# Side-chain replacements in a minibinder against a DUF992 protein

Target, a DUF992 domain-containing protein from Hyphomicrobiales: MLKPFALLAASTLAAVIGTSCPTQAGEVECHANKEYHVAVQSYDEDAGSRLAVTALKGKKKSARCTFDASKADLLIGEQGDPLWFDKLAGKFLILRRSTGPQGDLVVYDLESRKPVLDVPADDYELSGNRLSFWQRERQATAKDCPTFAENQANGLGSVISVRKTLDTKTLKVAATTEQRCDATQ

Starting minibinder, 66 residues: MERYAAFYWDREDRKLYRYRIELEGDEVVIIEAVDENRFYFVGDRLPAYFGPNGRLRARNMYALKL

Structure prediction before any mutation:
């Protein structure tokens, strides 16, 4: 009479072979379109990131996402400038400068390699050839801000923001007549 | 107690101010002003929360866990 042996549950501990890699470089994100490649690497012990921009100009894209400052056509994001990637849209690189709930809207024209917008704003919308955003312009008063007292009771400041547009063809900024009151810290 | 490096960008100064903070319940305490004692001061207690991206925030400061 054969006794059924209980199969030993083979421990899978042997499957945990040293899979830990050597010390890895900081995390890198890559963003690309037909014309530009942007590699983004956060600073380890500081706010913000470095951005390495390369114009493709018919060059073959790399399959791997790596950060290499020596091969960049344009480097953005020095230490002490807390920039973060937001969007790559055609030749425009849209960044946010921020350490808090309010920040700056920073836009580079990658063809000229120059910033075309650097303003106190958070919200934006890109549609066609227009980038629309709300720029914080001035301190609000109780008379021009419906939420002034509420903001003050919550320990917040109040500012008047103006809706503006950047024409992505002409690079001209135009203010609209639209205003709103925003809470600030 | 958990400690963080905290950062405040001032648009007028165009400068990043650095601090060390300690998380204590729903507040942080400023334990060091690395650059200068400006905007936030050693010993200040500030309400703290975790933002949508899971990072610790206090007022206009961004924080990294040490």
């Amino acid at each position: 009479m054969l006794k059924p042996f209980a199969l030993l549950a083979a421990s899978t501990l042997a499957a945990v072979i040293g899979t830990s890699c050597p010390t890895q470089a900081g995390e890198v994100e890559c963003h690309a379109n037909k014309e530009y490649h942007v590699a983004v690497q956060s600073y380890d012990e500081d706010a913000g990131s470095r951005l390495a921009v390369t114009a493709l100009k018919g060059k073959k894209k790399s399959a791997r996402c790596t950060f290499d400052a020596s091969k960049a056509d344009l480097l953005i994001g020095e230490q002490g400038d807390p920039l973060w990637f937001d969007k790559l849209a055609g030749k425009f690189l849209i960044l946010r400068r921020s350490t808090g709930p309010q920040g700056d809207l920073v836009v580079y024209d990658l063809e000229s390699r120059k910033p075309v917008l650097d303003v106190p704003a958070d919200d934006y919308e890109l549609s066609g050839n227009r980038l629309s955003f709300w720029q914080r312009e001035r301190q609000a008063t109780a008379k021009d801000c419906p939420t002034f007292a509420e903001n003050q009771a919550n320990g917040l400041g109040s500012v008047i923001s103006v809706r503006k547009t950047l024409d992505t063809k002409t690079l001209k900024v135009a203010a609209t007549t639209e205003q709103r009151c925003d809470a600030t810290q | 107690m958990e400690r963080y490096a905290a950062f405040y960008w001032d648009r007028e100064d165009r400068k990043l101010y650095r601090y060390r903070i300690e998380l204590e319940g729903d507040e942080v305490v400023i334990i060091e002003a690395v650059d200068e004692n400006r905007f936030y001061f050693v010993g200040d207690r500030l309400p703290a929360y975790f933002g949508p991206n899971g990072r610790l925030r206090a007022r206009n400061m961004y924080a990294l866990k040490l």

The site on the target includes an acidic loop (Asp44, Glu45 and Asp46, followed by Ala47), a patch formed by Gly80, Pro82, Trp84, Arg97 and Thr99, and a second acidic area around Asp104, Asp118 and Pro120. In the starting binder, Phe7 and Leu64 lie against the acidic loop, Trp9, Leu16 and Tyr62 cover the patch, and Arg11 reaches the second acidic area.

All structures and effects described here come from computational prediction, and none has been confirmed by experiment. Each step modifies the baseline, meaning the best design up to that point, and every replacement is in the binder.

Step 1. With Leu64→Arg, affinity for the target is predicted to increase greatly. Leu64, on the binder's seventh strand, rests against target Glu45 and Asp46 but offers them no polar group. Arginine keeps the Glu45 contact and hydrogen-bonds to the backbone of target Asp44 and Asp46, so a positively charged donor probably suits this loop better. Elsewhere, binder Trp9 and Arg11 gain hydrogen bonds to target Asp104 and the Asp118 backbone, respectively, while binder Asn60 leaves target Gln185. This variant becomes the baseline.

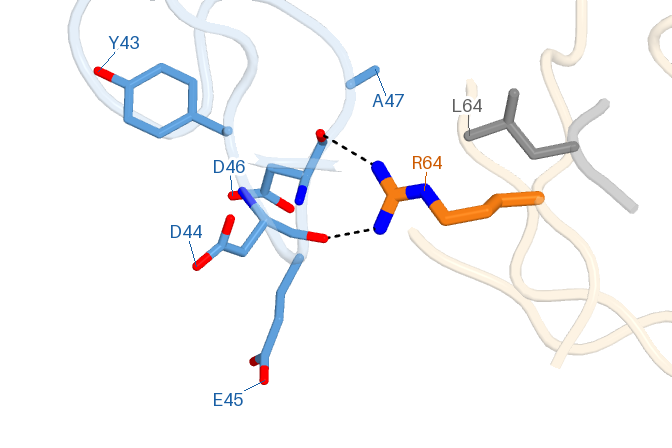
Leu64→Arg beside target Asp44, Glu45 and Asp46, with the old side chain in gray, the new one in orange and target residues in blue. Here and below, any dashes link polar atoms that lie close in one sampled model; the text goes by what most predictions agree on, which may be fewer bonds.

Step 2. Given Leu16→Tyr/Arg18→Pro, predicted binding drops sharply. In the baseline, these second-strand residues both meet target Asp46: Arg18 forms a salt bridge with it, and Leu16 touches it along with target Gly80 and Pro82. The variant cannot be placed reliably on the target. Proline removes the charge and may disrupt the strand, although its effect cannot be separated from that of the bulkier tyrosine.

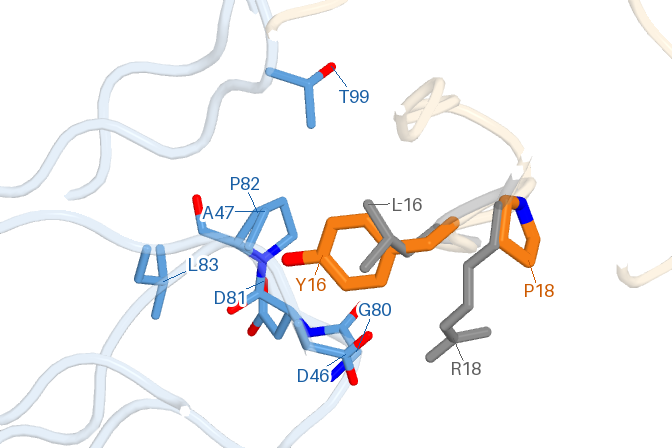
Leu16→Tyr/Arg18→Pro, overlaid on the baseline pose near target Asp46, Gly80 and Pro82.

Step 3. Tyr8→Leu/Met61→Leu seems to enhance modelled affinity. Position 8 on the first strand and position 61 in a loop only graze target Thr99, before and after, so their own contacts do not explain the gain. Binder Arg64 adds a hydrogen bond to the backbone of target Tyr43, while binder Asn60 loses contact with target Gly100 and Gln102. Both leucines are carried forward.

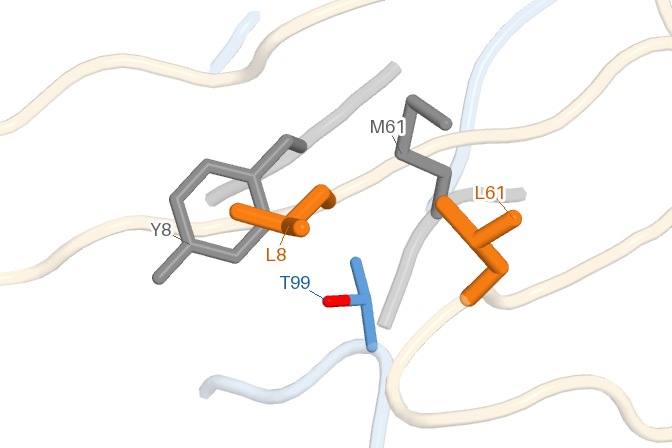
Tyr8→Leu/Met61→Leu with target Thr99.

Step 4. In the event of Tyr62→Phe, computed affinity stays about the same. Either ring, on the seventh strand, sits against target Ala47, Trp84 and Thr99, and the main-chain hydrogen bond with Thr99 persists. The hydroxyl therefore appears to contribute little. The baseline keeps tyrosine.

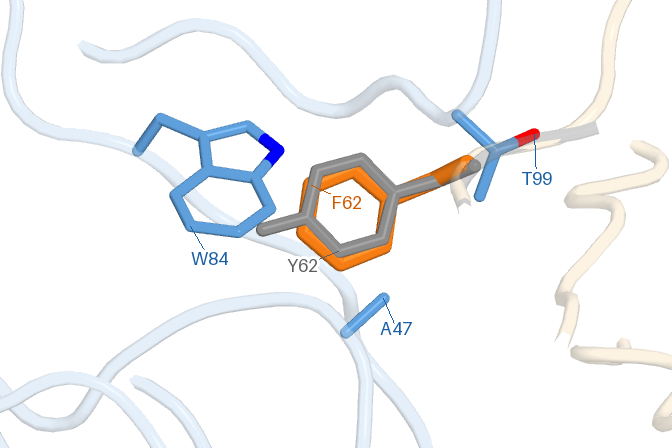
Tyr62→Phe among target Ala47, Trp84 and Thr99.

Step 5. Predicted binding, given Phe41→Arg, stays level. Neither side chain makes lasting contact with the target from this binder loop, which probably explains why so large a chemical change is tolerated. The replacement is not retained.

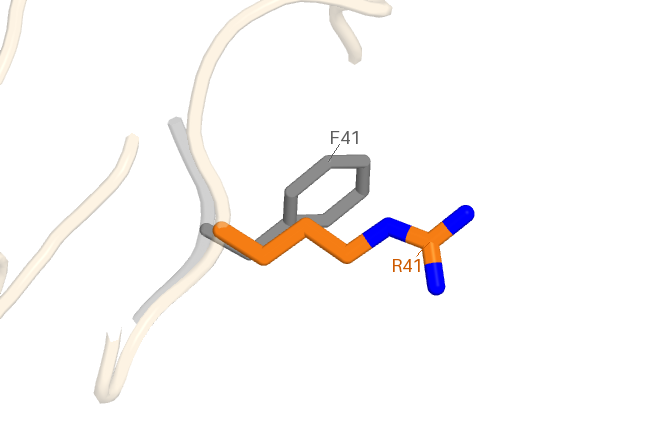
Phe41→Arg, with no target residue near enough to be drawn.

Step 6. Phe7→Ile/Leu66→Phe appears to diminish predicted affinity greatly. On the first strand, Phe7 lies across target Asp46 and Ala47, whereas isoleucine reaches only Asp46. The hydrogen bonds from binder Trp9 to target Asp104 and from binder Arg64 to target Tyr43 also disappear. Loop position 66 has no persistent target contact in either form, which makes position 7 the likelier cause without proving it. The baseline stands.

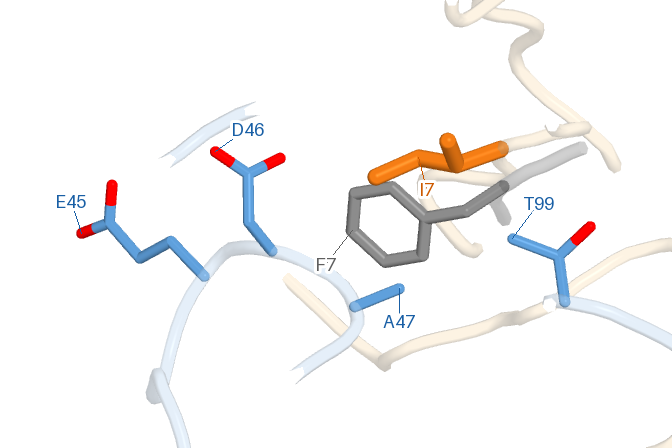
Phe7→Ile next to target Asp46 and Ala47.

Step 7. With Asn60→Phe/Tyr62→Leu, affinity is expected to decrease steeply. Both original residues make backbone hydrogen bonds with target Thr99, and Tyr62 also covers target Ala47 and Trp84. No dependable bound arrangement emerges for the variant. Leucine may be a poor substitute for the flat ring, or phenylalanine may distort the loop at position 60. Neither is kept.

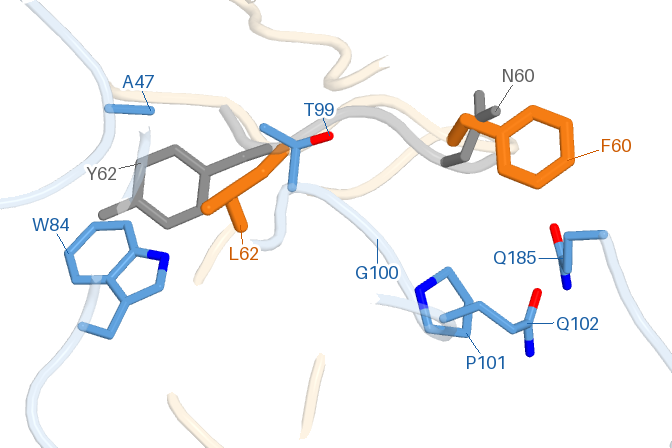
Asn60→Phe/Tyr62→Leu, superimposed on the baseline pose near target Ala47, Trp84, Thr99 and Gly100.

Step 8. Given Ala5→Lys/Phe7→Gln, modelled binding rises. Ala5 has no regular partner, but lysine extends from the first strand to form a salt bridge with target Glu45. Gln7 stays against target Asp46, as phenylalanine does, and adds hydrogen bonds to that residue and to the backbone of target Ala47. These polar contacts plausibly outweigh two losses, the bond from binder Trp9 to target Asp104 and the contact of binder Leu16 with target Pro82. Both replacements enter the baseline, with their separate contributions unknown.

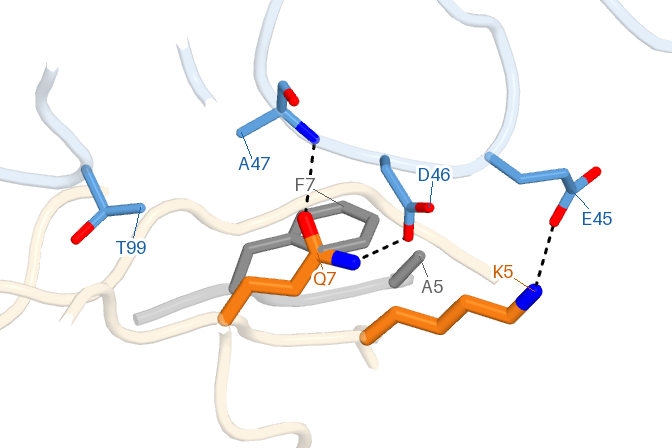
Ala5→Lys/Phe7→Gln beside target Glu45, Asp46 and Ala47.

Step 9. Leu16→Phe/Arg59→Leu seems to diminish computed affinity. Phenylalanine retains the leucine's contacts with target Asp46 and Gly80 and adds target Ala47, Pro82 and Thr99, while binder Arg18 gains a salt bridge to Asp46. Loop position 59 stays peripheral, brushing target Pro101 and Gln185 as arginine, and Gly100 and Pro101 as leucine. The added contacts do not account for the decline; crowding by the ring or the loss of a positive charge near an acidic site might. The pair is discarded.

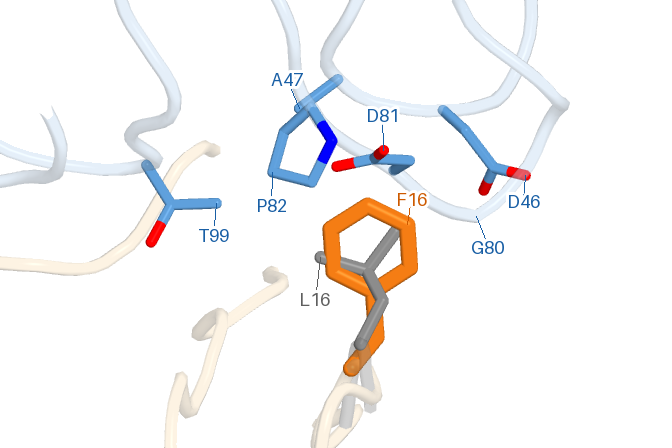
Leu16→Phe with target Asp46, Ala47, Gly80, Pro82 and Thr99.

Step 10. After Asn53→Asp, affinity is predicted to stay put. Neither residue engages the target consistently from this binder loop, so the new negative charge presumably has little to act on. Asn53 remains in the baseline.

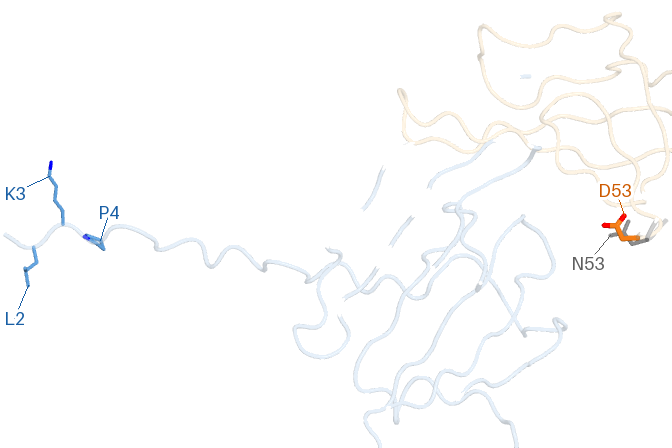
Asn53→Asp with target Leu2, Lys3 and Pro4.

Step 11. Computed binding, given Trp9→Arg/Tyr62→Gln, falls far below the baseline. Trp9, on the first strand, lies against target Pro82, Arg97 and Thr99, and Tyr62 against target Ala47, Trp84 and Thr99. With both rings gone, the binder has no well-defined position on the target. Flexible polar side chains probably cover this surface poorly, and Arg9 may also be repelled by target Arg97. Neither replacement is adopted.

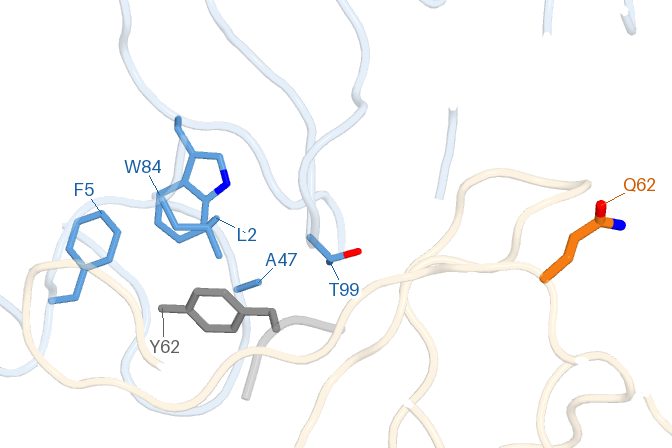
Tyr62→Gln, overlaid on the baseline pose near target Ala47, Trp84 and Thr99.

Step 12. Arg11→Lys/Leu16→Lys appears to weaken predicted affinity severely. From its loop, Arg11 forms salt bridges with target Asp104 and Asp118, hydrogen-bonds to the Asp118 backbone and lies along Val119 and Pro120, despite the nearby positive charge of target Arg97. Lysine keeps the charge but lacks the broad guanidinium group that can serve several acceptors at once. At position 16, it replaces a nonpolar contact with target Asp46 and Gly80. Either change could explain why the variant's placement is uncertain, and both are dropped.

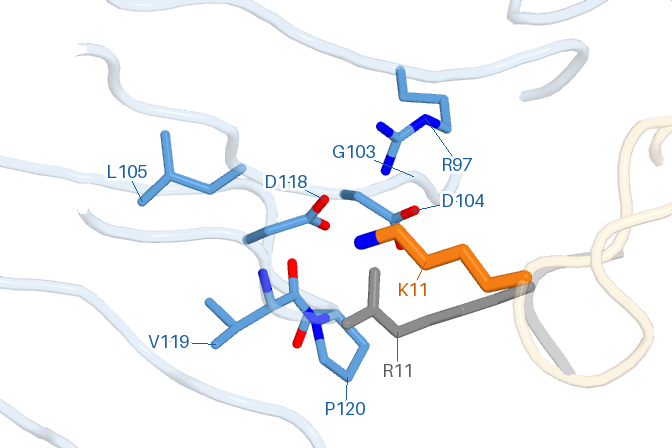
Arg11→Lys, superimposed on the baseline pose near target Arg97, Asp104, Asp118 and Pro120.

Step 13. With Leu8→Tyr, affinity is expected to remain roughly unchanged. The restored tyrosine only skims target Thr99, as leucine does, and binder Asn60 regains its contacts with target Gly100 and Gln102. This partial reversal of step 3 suggests that Met61→Leu supplies that step's gain, although the baseline has changed in between. Leu8 stays.

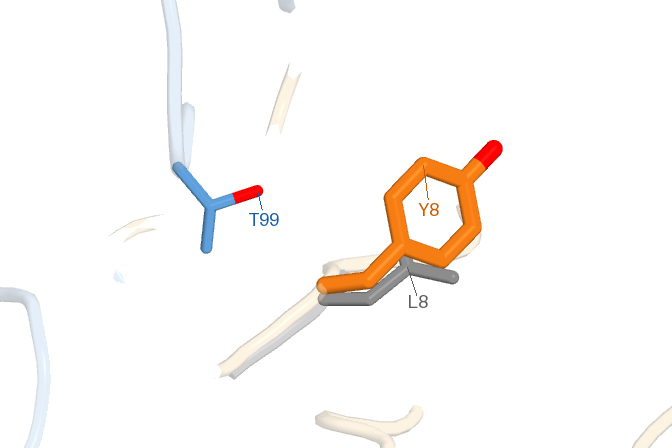
Leu8→Tyr with target Thr99.

Step 14. Given Arg11→Lys/Arg64→Leu, modelled binding drops heavily. The pair removes the arginine that bridges target Asp104 and Asp118 and the one that bonds to the backbone of target Asp44, and no trustworthy complex results. Leucine is already the poorer residue at position 64 in step 1, so this result says little about lysine alone. The baseline keeps both arginines.

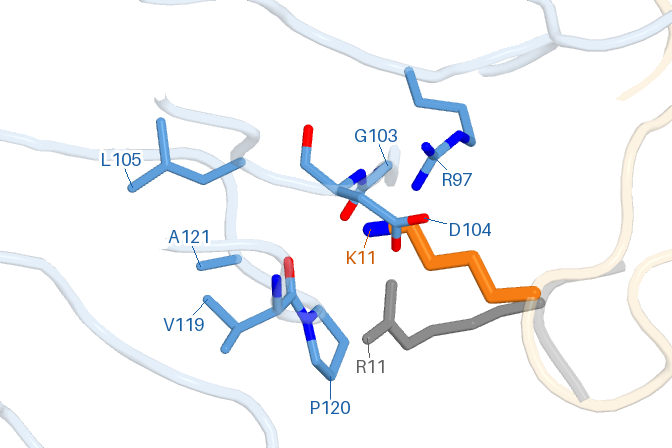
Arg11→Lys, placed on the baseline pose beside target Arg97, Asp104, Val119 and Pro120.

Step 15. Arg11→Lys/Leu16→Phe seems to reduce computed affinity greatly. In the baseline, Arg11 holds target Asp104 and Asp118 and Leu16 touches target Asp46 and Gly80, but the variant's contacts cannot be assigned with confidence. Because the Phe16 variant of step 9 still docks, the larger loss here points toward Lys11, though that replacement is never tested alone. The baseline is unchanged.

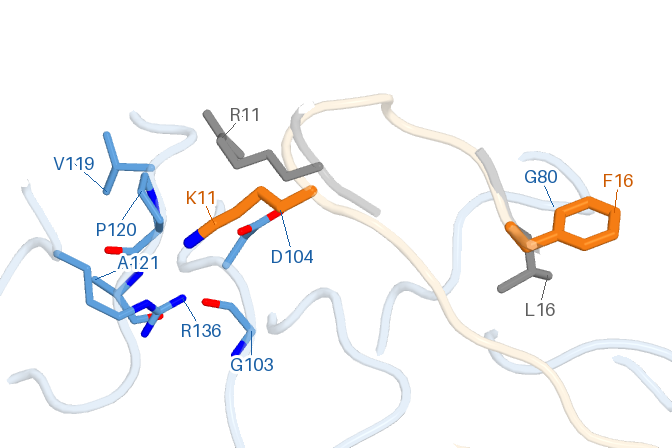
Arg11→Lys/Leu16→Phe, overlaid on the baseline pose near target Gly80, Asp104, Val119 and Pro120.

The best design is the one from step 8, carrying Ala5→Lys/Phe7→Gln/Tyr8→Leu/Met61→Leu/Leu64→Arg. Its interface is modelled with confidence, and its predicted binding is far better than that of the starting design.

Final sequence: MERYKAQLWDREDRKLYRYRIELEGDEVVIIEAVDENRFYFVGDRLPAYFGPNGRLRARNLYARKL

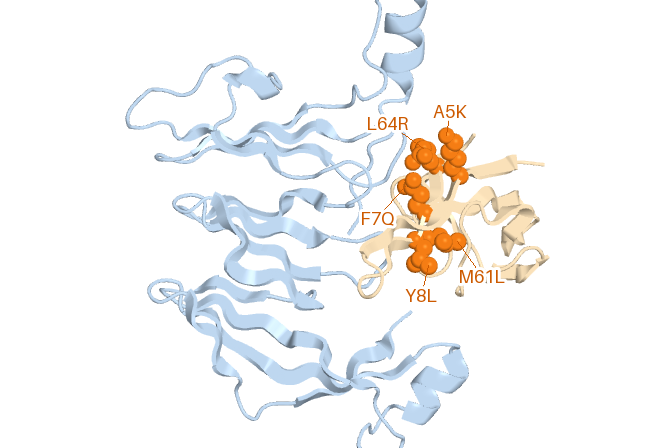
The final complex, with the target in pale blue, the binder in pale orange and the side chains that differ from the start as orange spheres.

Against the target's Asp44 to Ala47 loop, the predictions favor positive charge and hydrogen-bond donors. The clearest evidence is for arginine at binder position 64, while lysine at 5 and glutamine at 7 are supported as a pair. Around target Pro82, Trp84 and Thr99, they favor aromatic rings on the binder, with tryptophan at 9 and tyrosine or phenylalanine at 62, alongside the backbone hydrogen bonds to Thr99 from binder positions 9, 60 and 62. Target Asp104 and Asp118 appear best served by arginine at binder position 11, and leucine is the preferred residue among those tried at 16 and, more tentatively, at 61.

The predictions disfavor removing the aromatic rings at 9 and 62, exchanging Arg11 for lysine, and placing isoleucine at 7, an aromatic or charged residue at 16, or proline at 18, although each of these cautions rests on paired replacements. The changes tried at binder positions 41 and 53, which lack stable target contacts, bring no predicted benefit.